Student: How does an antibody grip a surface where greasy leucines and a methionine lie among charged and polar groups?

Tutor: It has to cover the nonpolar patches without leaving buried polar groups unpartnered. Our target is a Bacteroidota mannose-1-phosphate guanylyltransferase, possibly just one domain. All structures and binding effects here are computed, with no experimental measurement behind them.

Student: The target sequence is: MKPELKYIELKSGFGDTGPAWIGMAEFSKSGRTVYFNGKALKNSNAQGIAGNYYDIESGDEYWVSGIKKNGTDRHWAGGGKVMIDRNVVDLYLSLVDFNMLDKNRFDLVDILPTEKQKFAELENQKLN

The starting antibody Fv is: VH: QVQLVQSGAEVKKPGASVKVSCKASGYTYTSYIIHWVRQAPGQGLEYMGWISATGDKANYAQKFQGRVTMTRDTSISTVYMEVRRLRSDDTAVYYCATYVGSSEVWGQGTLVTVSS VL: DIVMTQSPSSLSASVGDRVTITCRASQNINDYLHWYQHEPGKAPKLLIYAATKLQGGVTSRFSGSGSGTDFTLTISTLQPEDFATYYCLQHGSLPPTFGGGTKVDIK

The predicted pose of the binder on its target:
């Protein structure tokens, strides 16, 4: 499955005000695991309370979605800036219906590639 | 460490095409945009456009729209930038560049000379 | 496309001088303005991103200021290695565009 630009928000402990990112996500072969920002997030199959994915190390729930063309990915009742990887700004602007980032809504950050190999043992563990 | 290594210098006649390659090594580049910039002799830097990590999206500066095509071959970690219908004012050094984590990485540059 | 007007086009300065270079955008670009140093025969080098943020590994003699349409690069104490051409680049609106450059020559 090819890397895709995603909106990713931490839900556990935050509701709609948690840290949120826009960046390139990578996927497992099956597409059920999302690798992003040093984390492996597994699809919760709609069994999560606050999110649709969970961190396989911490159990924290995340919301992972595609990009909305109007830039309203964060819930209107929440707040805070969205951290966008400066490497993907041009790609992001090519996908949305505006031509410039609002500095009050976005922070430019650096997001390192995720080392998938470190999660191989955890992903293969059986849950009993 | 990511490196970008470009193809060698080329001499072309007006009306021909040139295709410059930019190969990434030392890291998987599938998650990063590749940018292209040129500098003609005695002139400033000129932004040309970019291609997405997957190669399925590209954006070109208006001046180059319709003459420049960027493509990617993921099997060899290589991006190509082609300029068609070359003119003498396309003589320039062409650079590819990317951003990996907090590091900016540039290719070494490719001189393209367009002369009769 | 957004036009970036850079001034001066060239200047002469001595080692130790304080150097100031300006860029003006044809429309508001918030703080999405970057500064590059370029020597012929070498790749451009990013100095300042997002108008004011120092790129990792770049000496603190370089600083940036401004927002909206007016931006300034300052070299606090010019060194021999700083004689180069400097470019601003707006990268907040497609397509990105460079300024015309400022050549800094030894006096």
């Amino acid at each position: 499955m090819k890397p895709e630009l995603k909106y990713i928000e931490l839900k556990s402990g935050f509701g709609d005000t948690g840290p949120a990112w826009i960046g390139m996500a990578e996927f497992s072969k099956s597409g059920r695991t999302v690798y992003f920002n040093g984390k492996a997030l597994k699809n919760s199959n709609a069994q999560g309370i606050a999110g649709n994915y969970y961190d396989i190390e911490s159990g924290d729930e995340y919301w992972v979605s595609g990009i909305k063309k109007n830039g309203t990915d964060r819930h209107w009742a929440g707040g805070g800036k969205v951290m966008i990887d400066r490497n993907v700004v041009d790609l992001y602007l090519s996908l949305v219906d505006f031509n410039m980032l609002d500095k009050n809504r976005f922070d430019l950050v650096d997001i390192l590639p995720t080392e998938k190999q470190k999660f191989a043992e955890l992903e293969n563990q059986k849950l009993n | 460490q990511v490196q970008l290594v470009q193809s060698g210098a080329e001499v072309k006649k007006p009306g021909a095409s040139v295709k410059v390659s930019c190969k990434a090594s030392g890291y998987t580049y599938t998650s990063y945009i590749i940018h292209w910039v040129r500098q003609a002799p005695g002139q400033g830097l000129e932004y040309m456009g970019w291609i997405s990590a997957t190669g399925d999206k590209a954006n070109y500066a208006q001046k180059f729209q319709g003459r420049v095509t960027m493509t990617r071959d993921t099997s060899i970690s290589t991006v190509y930038m082609e300029v068609r219908r070359l003119r003498s004012d396309d003589t320039a050094v062409y650079y590819c560049a990317t951003y990996v984590g907090s590091s900016e990485v540039w290719g070494q540059g490719t001189l393209v000379t367009v002369s009769s | 496309d957004i036009v970036m007007t850079q001034s001066p086009s060239s200047l002469s300065a001595s080692v130790g001088d304080r150097v100031t270079i300006t860029c003006r955008a044809s429309q508001n670009i918030n703080d999405y303005l970057h500064w590059y140093q370029h020597e012929p025969g070498k790749a451009p080098k990013l100095l300042i991103y997002a108008a004011t943020k120092l790129q990792g590994g770049v000496t603190s003699r370089f600083s940036g200021s401004g927002s909206g349409t007016d931006f300034t690069l300052t070299i606090s104490t010019l060194q021999p290695e700083d004689f180069a051409t400097y470019y601003c680049l707006q990268h907040g609106s497609l397509p990105p565009t460079f300024g015309g450059g400022t050549k800094v020559d030894i006096k």

I use HC and LC for its heavy and light chains, each numbered sequentially. What does the swap LC p.Gly92Thr do?

Tutor: The modelled interaction gets weaker, so the start remains the incumbent, our best design so far. This CDR-L3 glycine only grazes target Leu93 and the Asn99–Leu101 loop, and with threonine there is no reliable pose. Perhaps a side chain lacks room.

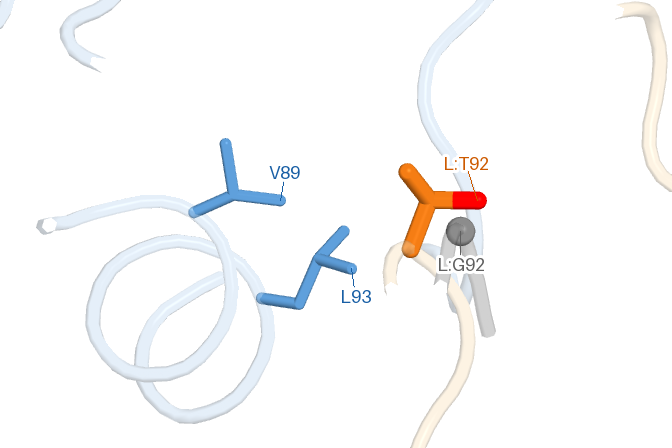
LC p.Gly92Thr beside target Val89 and Leu93, with the old side chain gray, the new one orange and the target blue. Each close-up shows one of several predicted models, with close polar atoms joined by dashes; the description keeps to bonds found in a majority of the models.

Student: And LC p.Gly92Asp?

Tutor: It is predicted to impair binding severely and is dropped. Again the pose is uncertain. Aspartate may add the cost of burying a charge to that of crowding.

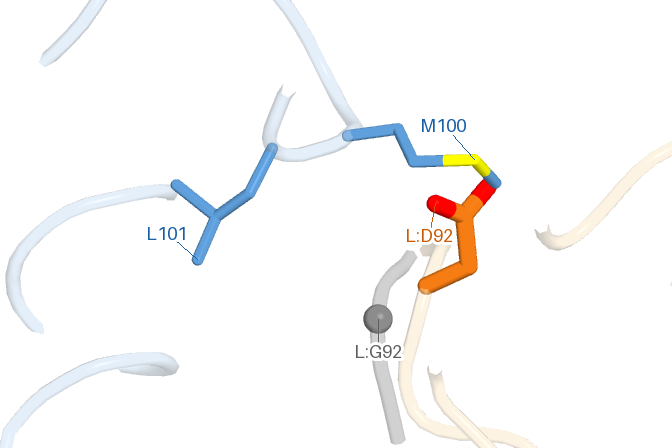
LC p.Gly92Asp laid onto the earlier pose, near target Met100 and Leu101.

Student: What about HC p.Tyr99Thr, in CDR-H3?

Tutor: This design is predicted to bind more tightly and becomes the incumbent. Tyrosine lies against target Arg86 and Asn87, hydrogen-bonding to Arg86 and, through its backbone, to Asn87. Threonine gives up Arg86 but still packs and hydrogen-bonds with Asn87. A compact side chain may simply fit better.

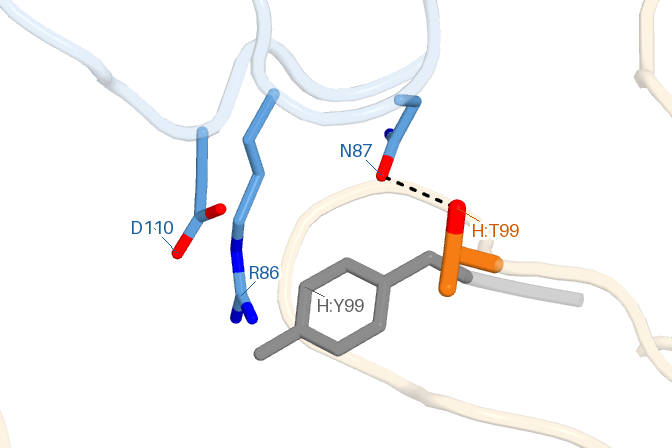
HC p.Tyr99Thr with target Arg86, Asn87 and Asp110.

Student: Next door, HC p.Val100Glu?

Tutor: The modelled interaction gets much weaker, so valine stays. It rests on target Pro113, while the glutamate variant has no dependable pose. A carboxylate is probably a poor partner for proline's nonpolar ring.

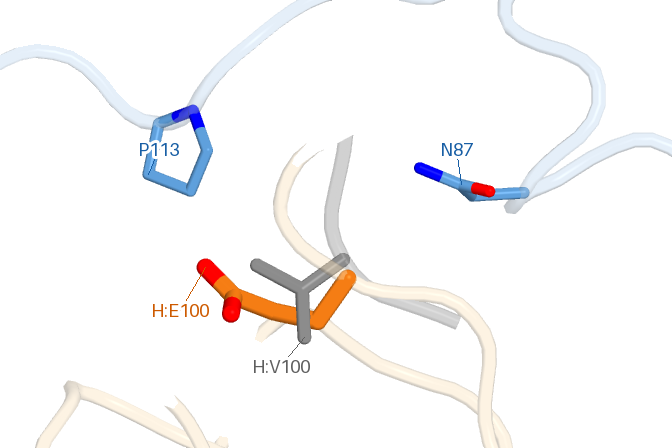
HC p.Val100Glu overlaid on the earlier pose, with target Asn87 and Pro113.

Student: How does HC p.Trp50Leu fare?

Tutor: It is predicted to bind more weakly and is set aside. The CDR-H2 tryptophan spans Asp90, Leu91 and Ser94 on a target helix, whereas leucine reaches only Asp90. Elsewhere, HC His35 meets target Asp90 and HC Thr54 meets target Pro3, but HC Tyr27 leaves target Pro113. The broad ring seems to matter.

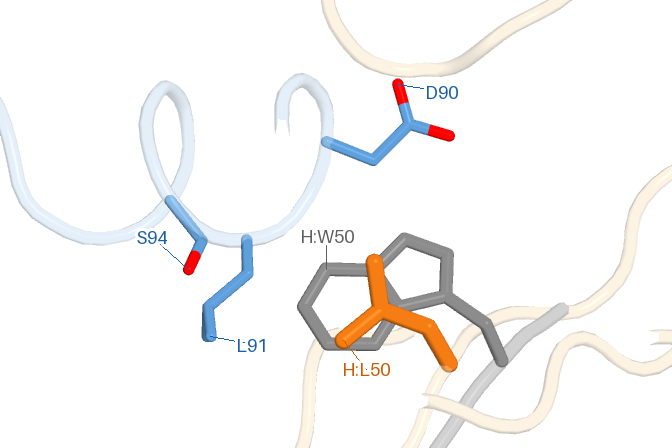
HC p.Trp50Leu facing target Asp90, Leu91 and Ser94.

Student: And HC p.Trp50Lys?

Tutor: Predicted binding suffers badly, and we keep tryptophan. No trustworthy pose emerges. Lysine might in principle pair with target Asp90, but like leucine it probably cannot replace the ring's coverage.

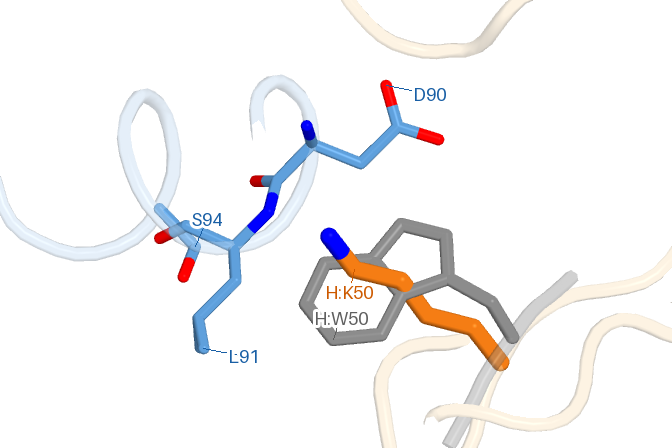
HC p.Trp50Lys placed on the earlier pose, by target Asp90, Leu91 and Ser94.

Student: What if HC p.Tyr32Glu and HC p.Gly101Ile come together?

Tutor: The pair is predicted to impair binding greatly, and neither is kept. In the incumbent, HC Tyr32 brushes target Pro113 and the HC Gly101 backbone hydrogen-bonds to target Asn87. The variant's pose is unresolved, and we cannot apportion blame between the swaps.

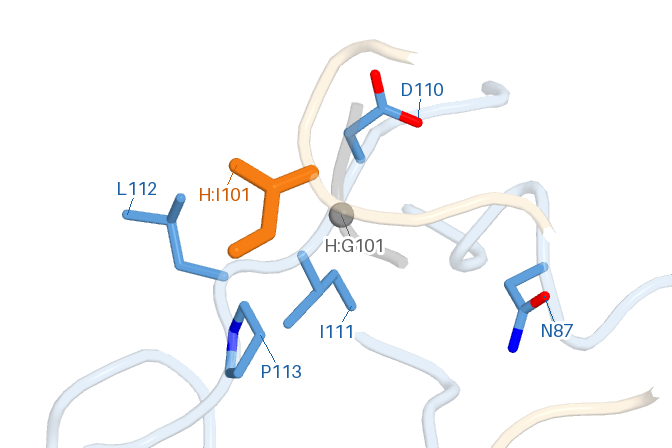
HC p.Gly101Ile with target Asn87 and Asp110 through Pro113.

Student: What happens with LC p.Tyr49Trp, in the framework?

Tutor: Predicted binding is about the same, so the incumbent stands. Tryptophan keeps tyrosine's contact with target Arg86 and adds Leu108, Val109 and Asp110, while HC Tyr27 loses target Pro113. Touching more residues need not bring a net gain.

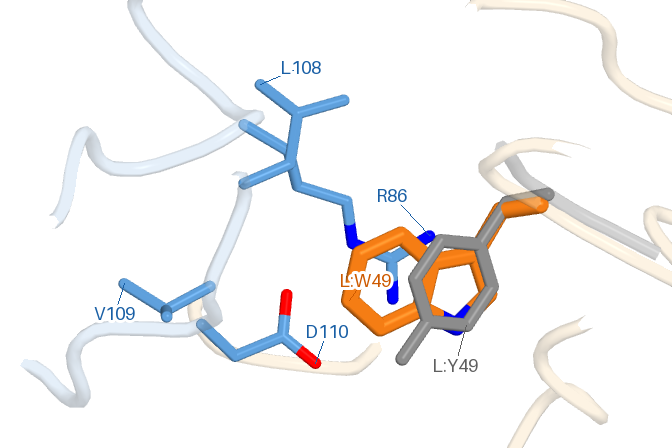
LC p.Tyr49Trp with target Arg86, Leu108, Val109 and Asp110.

Student: And HC p.Ser52Leu, in CDR-H2?

Tutor: The modelled interaction gets stronger, giving a new incumbent. Serine hardly reaches target Leu91, but leucine packs against it, plausibly shielding that greasy side chain from water. HC Tyr32 also gains target Pro3, while HC Thr54 loses target Lys2.

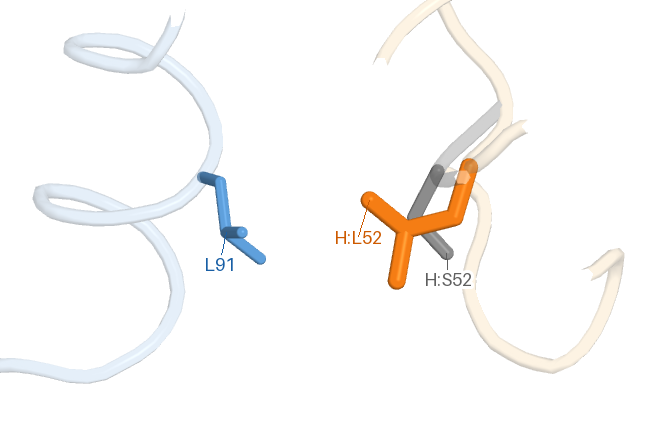
HC p.Ser52Leu next to target Leu91.

Student: What does LC p.Tyr32Phe do in CDR-L1?

Tutor: It leaves predicted binding essentially unchanged and is not adopted. Either ring sits against target Leu101 and Leu108, suggesting that the hydroxyl adds little.

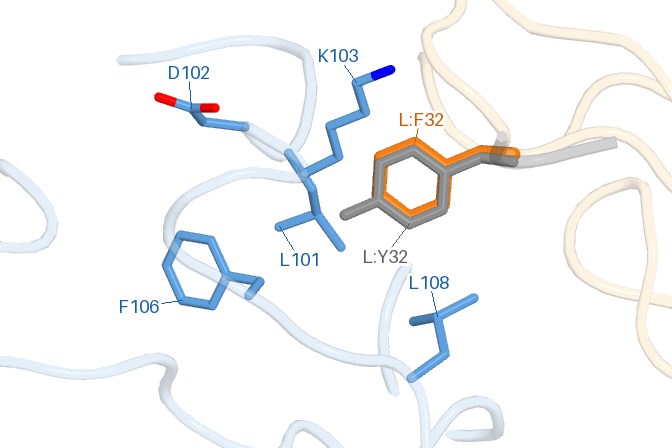
LC p.Tyr32Phe among target Leu101, Lys103, Phe106 and Leu108.

Student: How about HC p.Ser31Ala with HC p.Thr99Ile?

Tutor: Together they are predicted to improve binding, and both enter the incumbent. Neither residue at HC position 31 touches the target steadily. Isoleucine, branched like threonine but less polar, packs on target Arg86 as well as Asn87 and hydrogen-bonds to Asn87 through its backbone. HC Lys57 gains target Leu95, and HC Gly101 loses its bond to target Asn87. This round cannot credit either swap alone.

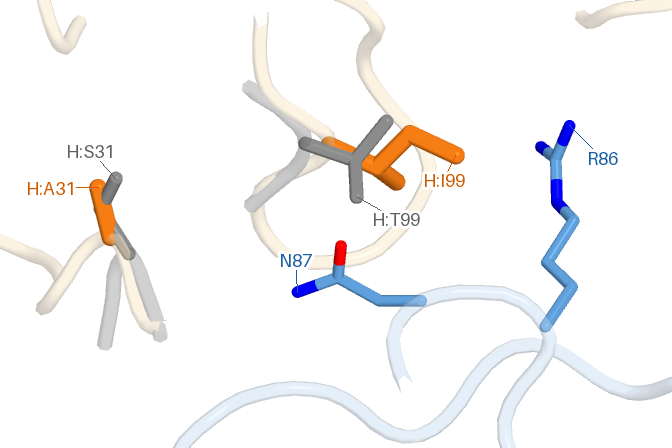
HC p.Thr99Ile and HC p.Ser31Ala, with target Arg86 and Asn87.

Student: And HC p.Ser102Tyr?

Tutor: Weaker binding is predicted, so serine remains. It touches target Asp110, and its backbone hydrogen-bonds to target Arg86. Tyrosine retains Asp110 and reaches Leu112 but loses that bond, perhaps because its bulk shifts the loop.

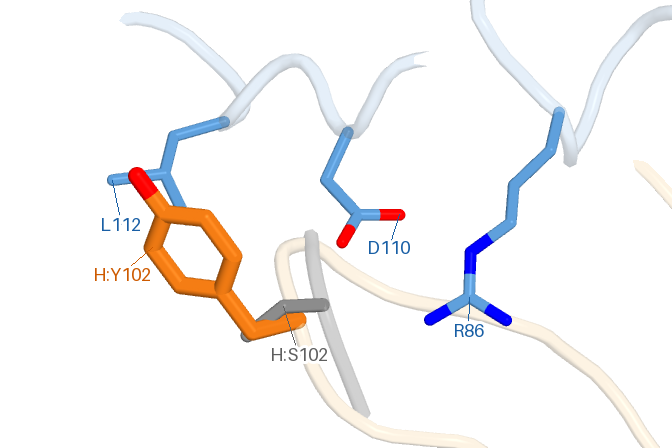
HC p.Ser102Tyr near target Arg86, Asp110 and Leu112.

Student: What comes of LC p.Asn30Ser?

Tutor: The modelled interaction holds about level, and asparagine stays. Serine preserves the contact with target Lys103 but drops the hydrogen bond to the target's Leu101 backbone. A new bond from HC Tyr47 to target Asp90 may compensate.

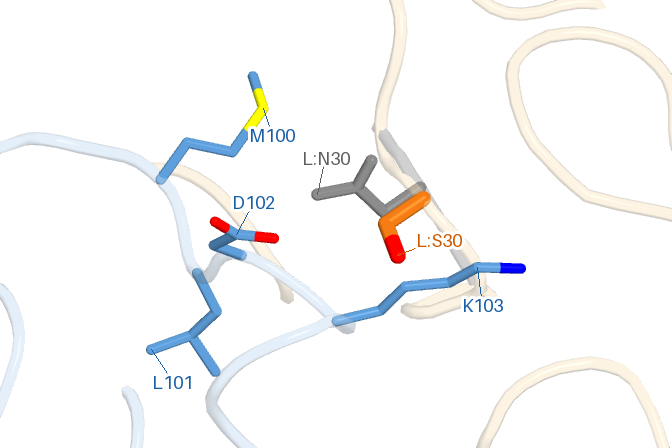
LC p.Asn30Ser along target Met100 through Lys103.

Student: What about LC p.Tyr32Phe on the present incumbent?

Tutor: Again predicted binding barely moves, and tyrosine is retained. Phenylalanine adds target Lys103 to Leu101 and Leu108, and LC Lys53 forms a salt bridge with target Asp107. These contacts don't explain the flat result.

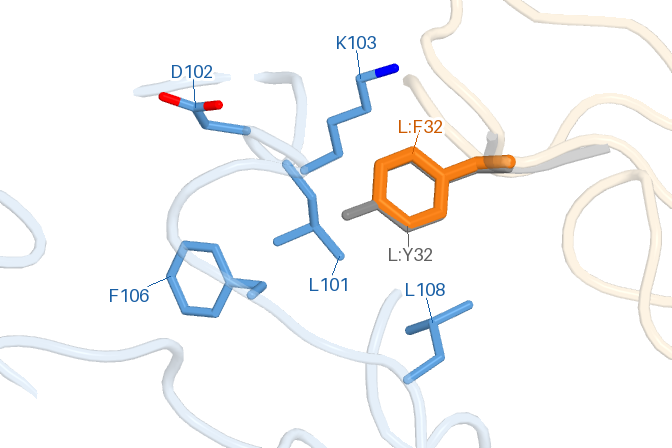
LC p.Tyr32Phe with target Leu101, Asp102, Lys103, Phe106 and Leu108.

Student: And on the other chain, HC p.Tyr32Arg?

Tutor: That variant is predicted to bind far more weakly and is discarded. By now this CDR-H1 tyrosine packs against target Pro3, Met24 and Glu26, hydrogen-bonding to Glu26. Arginine abandons them for Pro113, which HC Tyr29 loses. The patch seems to suit a ring with a polar tip better than a flexible charged chain.

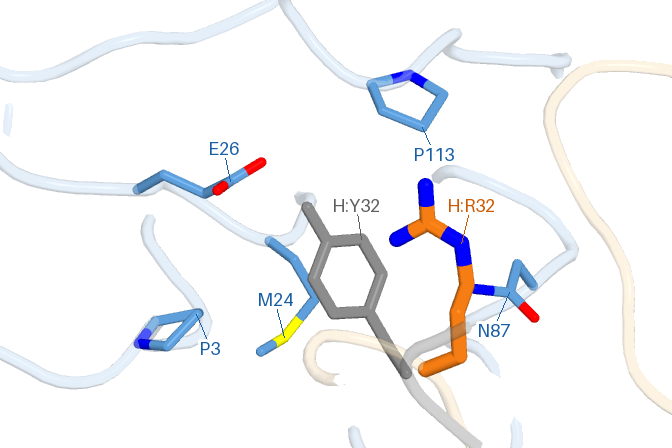
HC p.Tyr32Arg with target Pro3, Met24, Glu26, Asn87 and Pro113.

Student: What does LC p.Pro96Arg do in CDR-L3?

Tutor: Tighter binding is predicted, and it becomes the incumbent. Proline only skims target Asp90, whereas arginine packs against it and forms a salt bridge. LC His91 gives up its packing and hydrogen bond there, and LC Tyr32 gains target Met100. A full positive charge probably partners that carboxylate better.

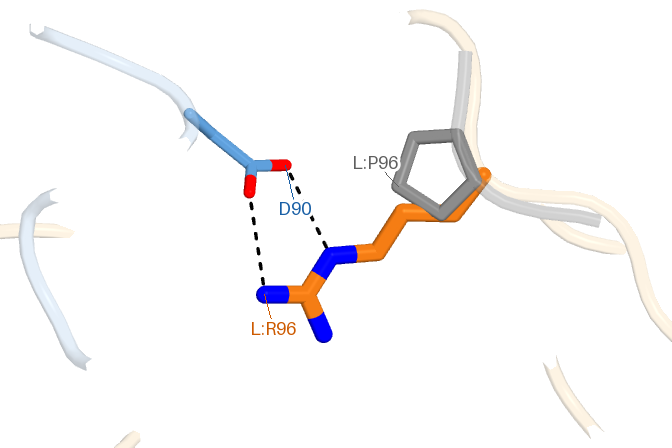
LC p.Pro96Arg facing target Asp90.

Student: And LC p.Gly92Trp?

Tutor: The modelled interaction gets far weaker, so glycine stays. Where glycine makes only glancing contact, tryptophan packs on target Met100, but LC Ile29 and LC Tyr32 lose that residue, and LC Asn30 loses its bond to the target's Leu101 backbone. LC His91 regains target Asp90 and meets Val89, evidently to little avail. As with threonine and aspartate, a side chain here seems to disturb the fit.

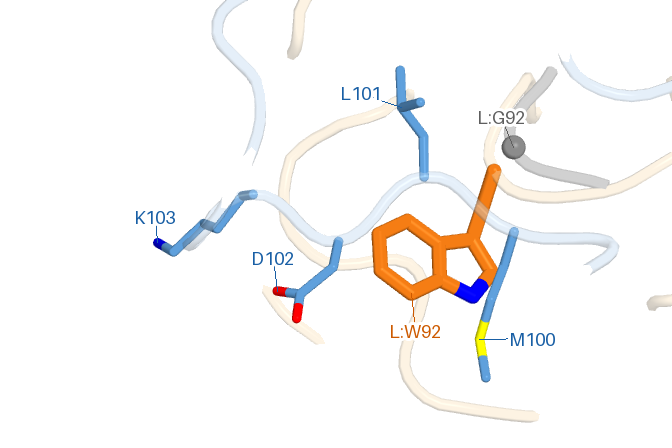
LC p.Gly92Trp by target Met100 through Lys103.

Student: Which design is best overall?

Tutor: The one carrying HC p.Ser31Ala, HC p.Ser52Leu, HC p.Tyr99Ile and LC p.Pro96Arg. It is predicted to bind far more tightly than the start, with a confidently modelled interface.

Its sequence is: VH: QVQLVQSGAEVKKPGASVKVSCKASGYTYTAYIIHWVRQAPGQGLEYMGWILATGDKANYAQKFQGRVTMTRDTSISTVYMEVRRLRSDDTAVYYCATIVGSSEVWGQGTLVTVSS VL: DIVMTQSPSSLSASVGDRVTITCRASQNINDYLHWYQHEPGKAPKLLIYAATKLQGGVTSRFSGSGSGTDFTLTISTLQPEDFATYYCLQHGSLPRTFGGGTKVDIK

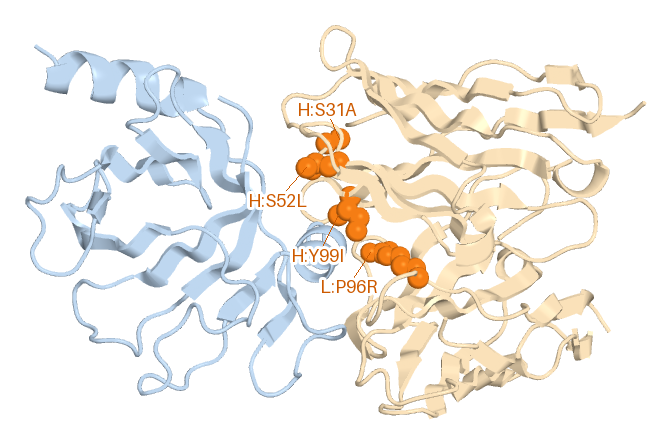
The final complex, with the target pale blue, the binder pale orange and side chains differing from the start as orange spheres.

Student: So what does this target want from a binder?

Tutor: At the target's Asp90–Ser94 helix, the predictions favor a broad ring at HC Trp50, nonpolar cover for Leu91 from HC Leu52, and a positive partner for Asp90 at LC Arg96. Target Arg86 and Asn87 appear to suit a compact, branched residue at HC position 99 and a small one at HC position 102, with backbone hydrogen bonds intact. On the flanks, they favor HC Tyr32 against target Pro3, Met24 and Glu26, and tyrosine or phenylalanine at LC position 32 against target Leu101 and Leu108.

They argue against replacing LC Gly92, shrinking HC Trp50, enlarging HC Ser102, or putting charge in place of HC Tyr32, Trp50 or Val100.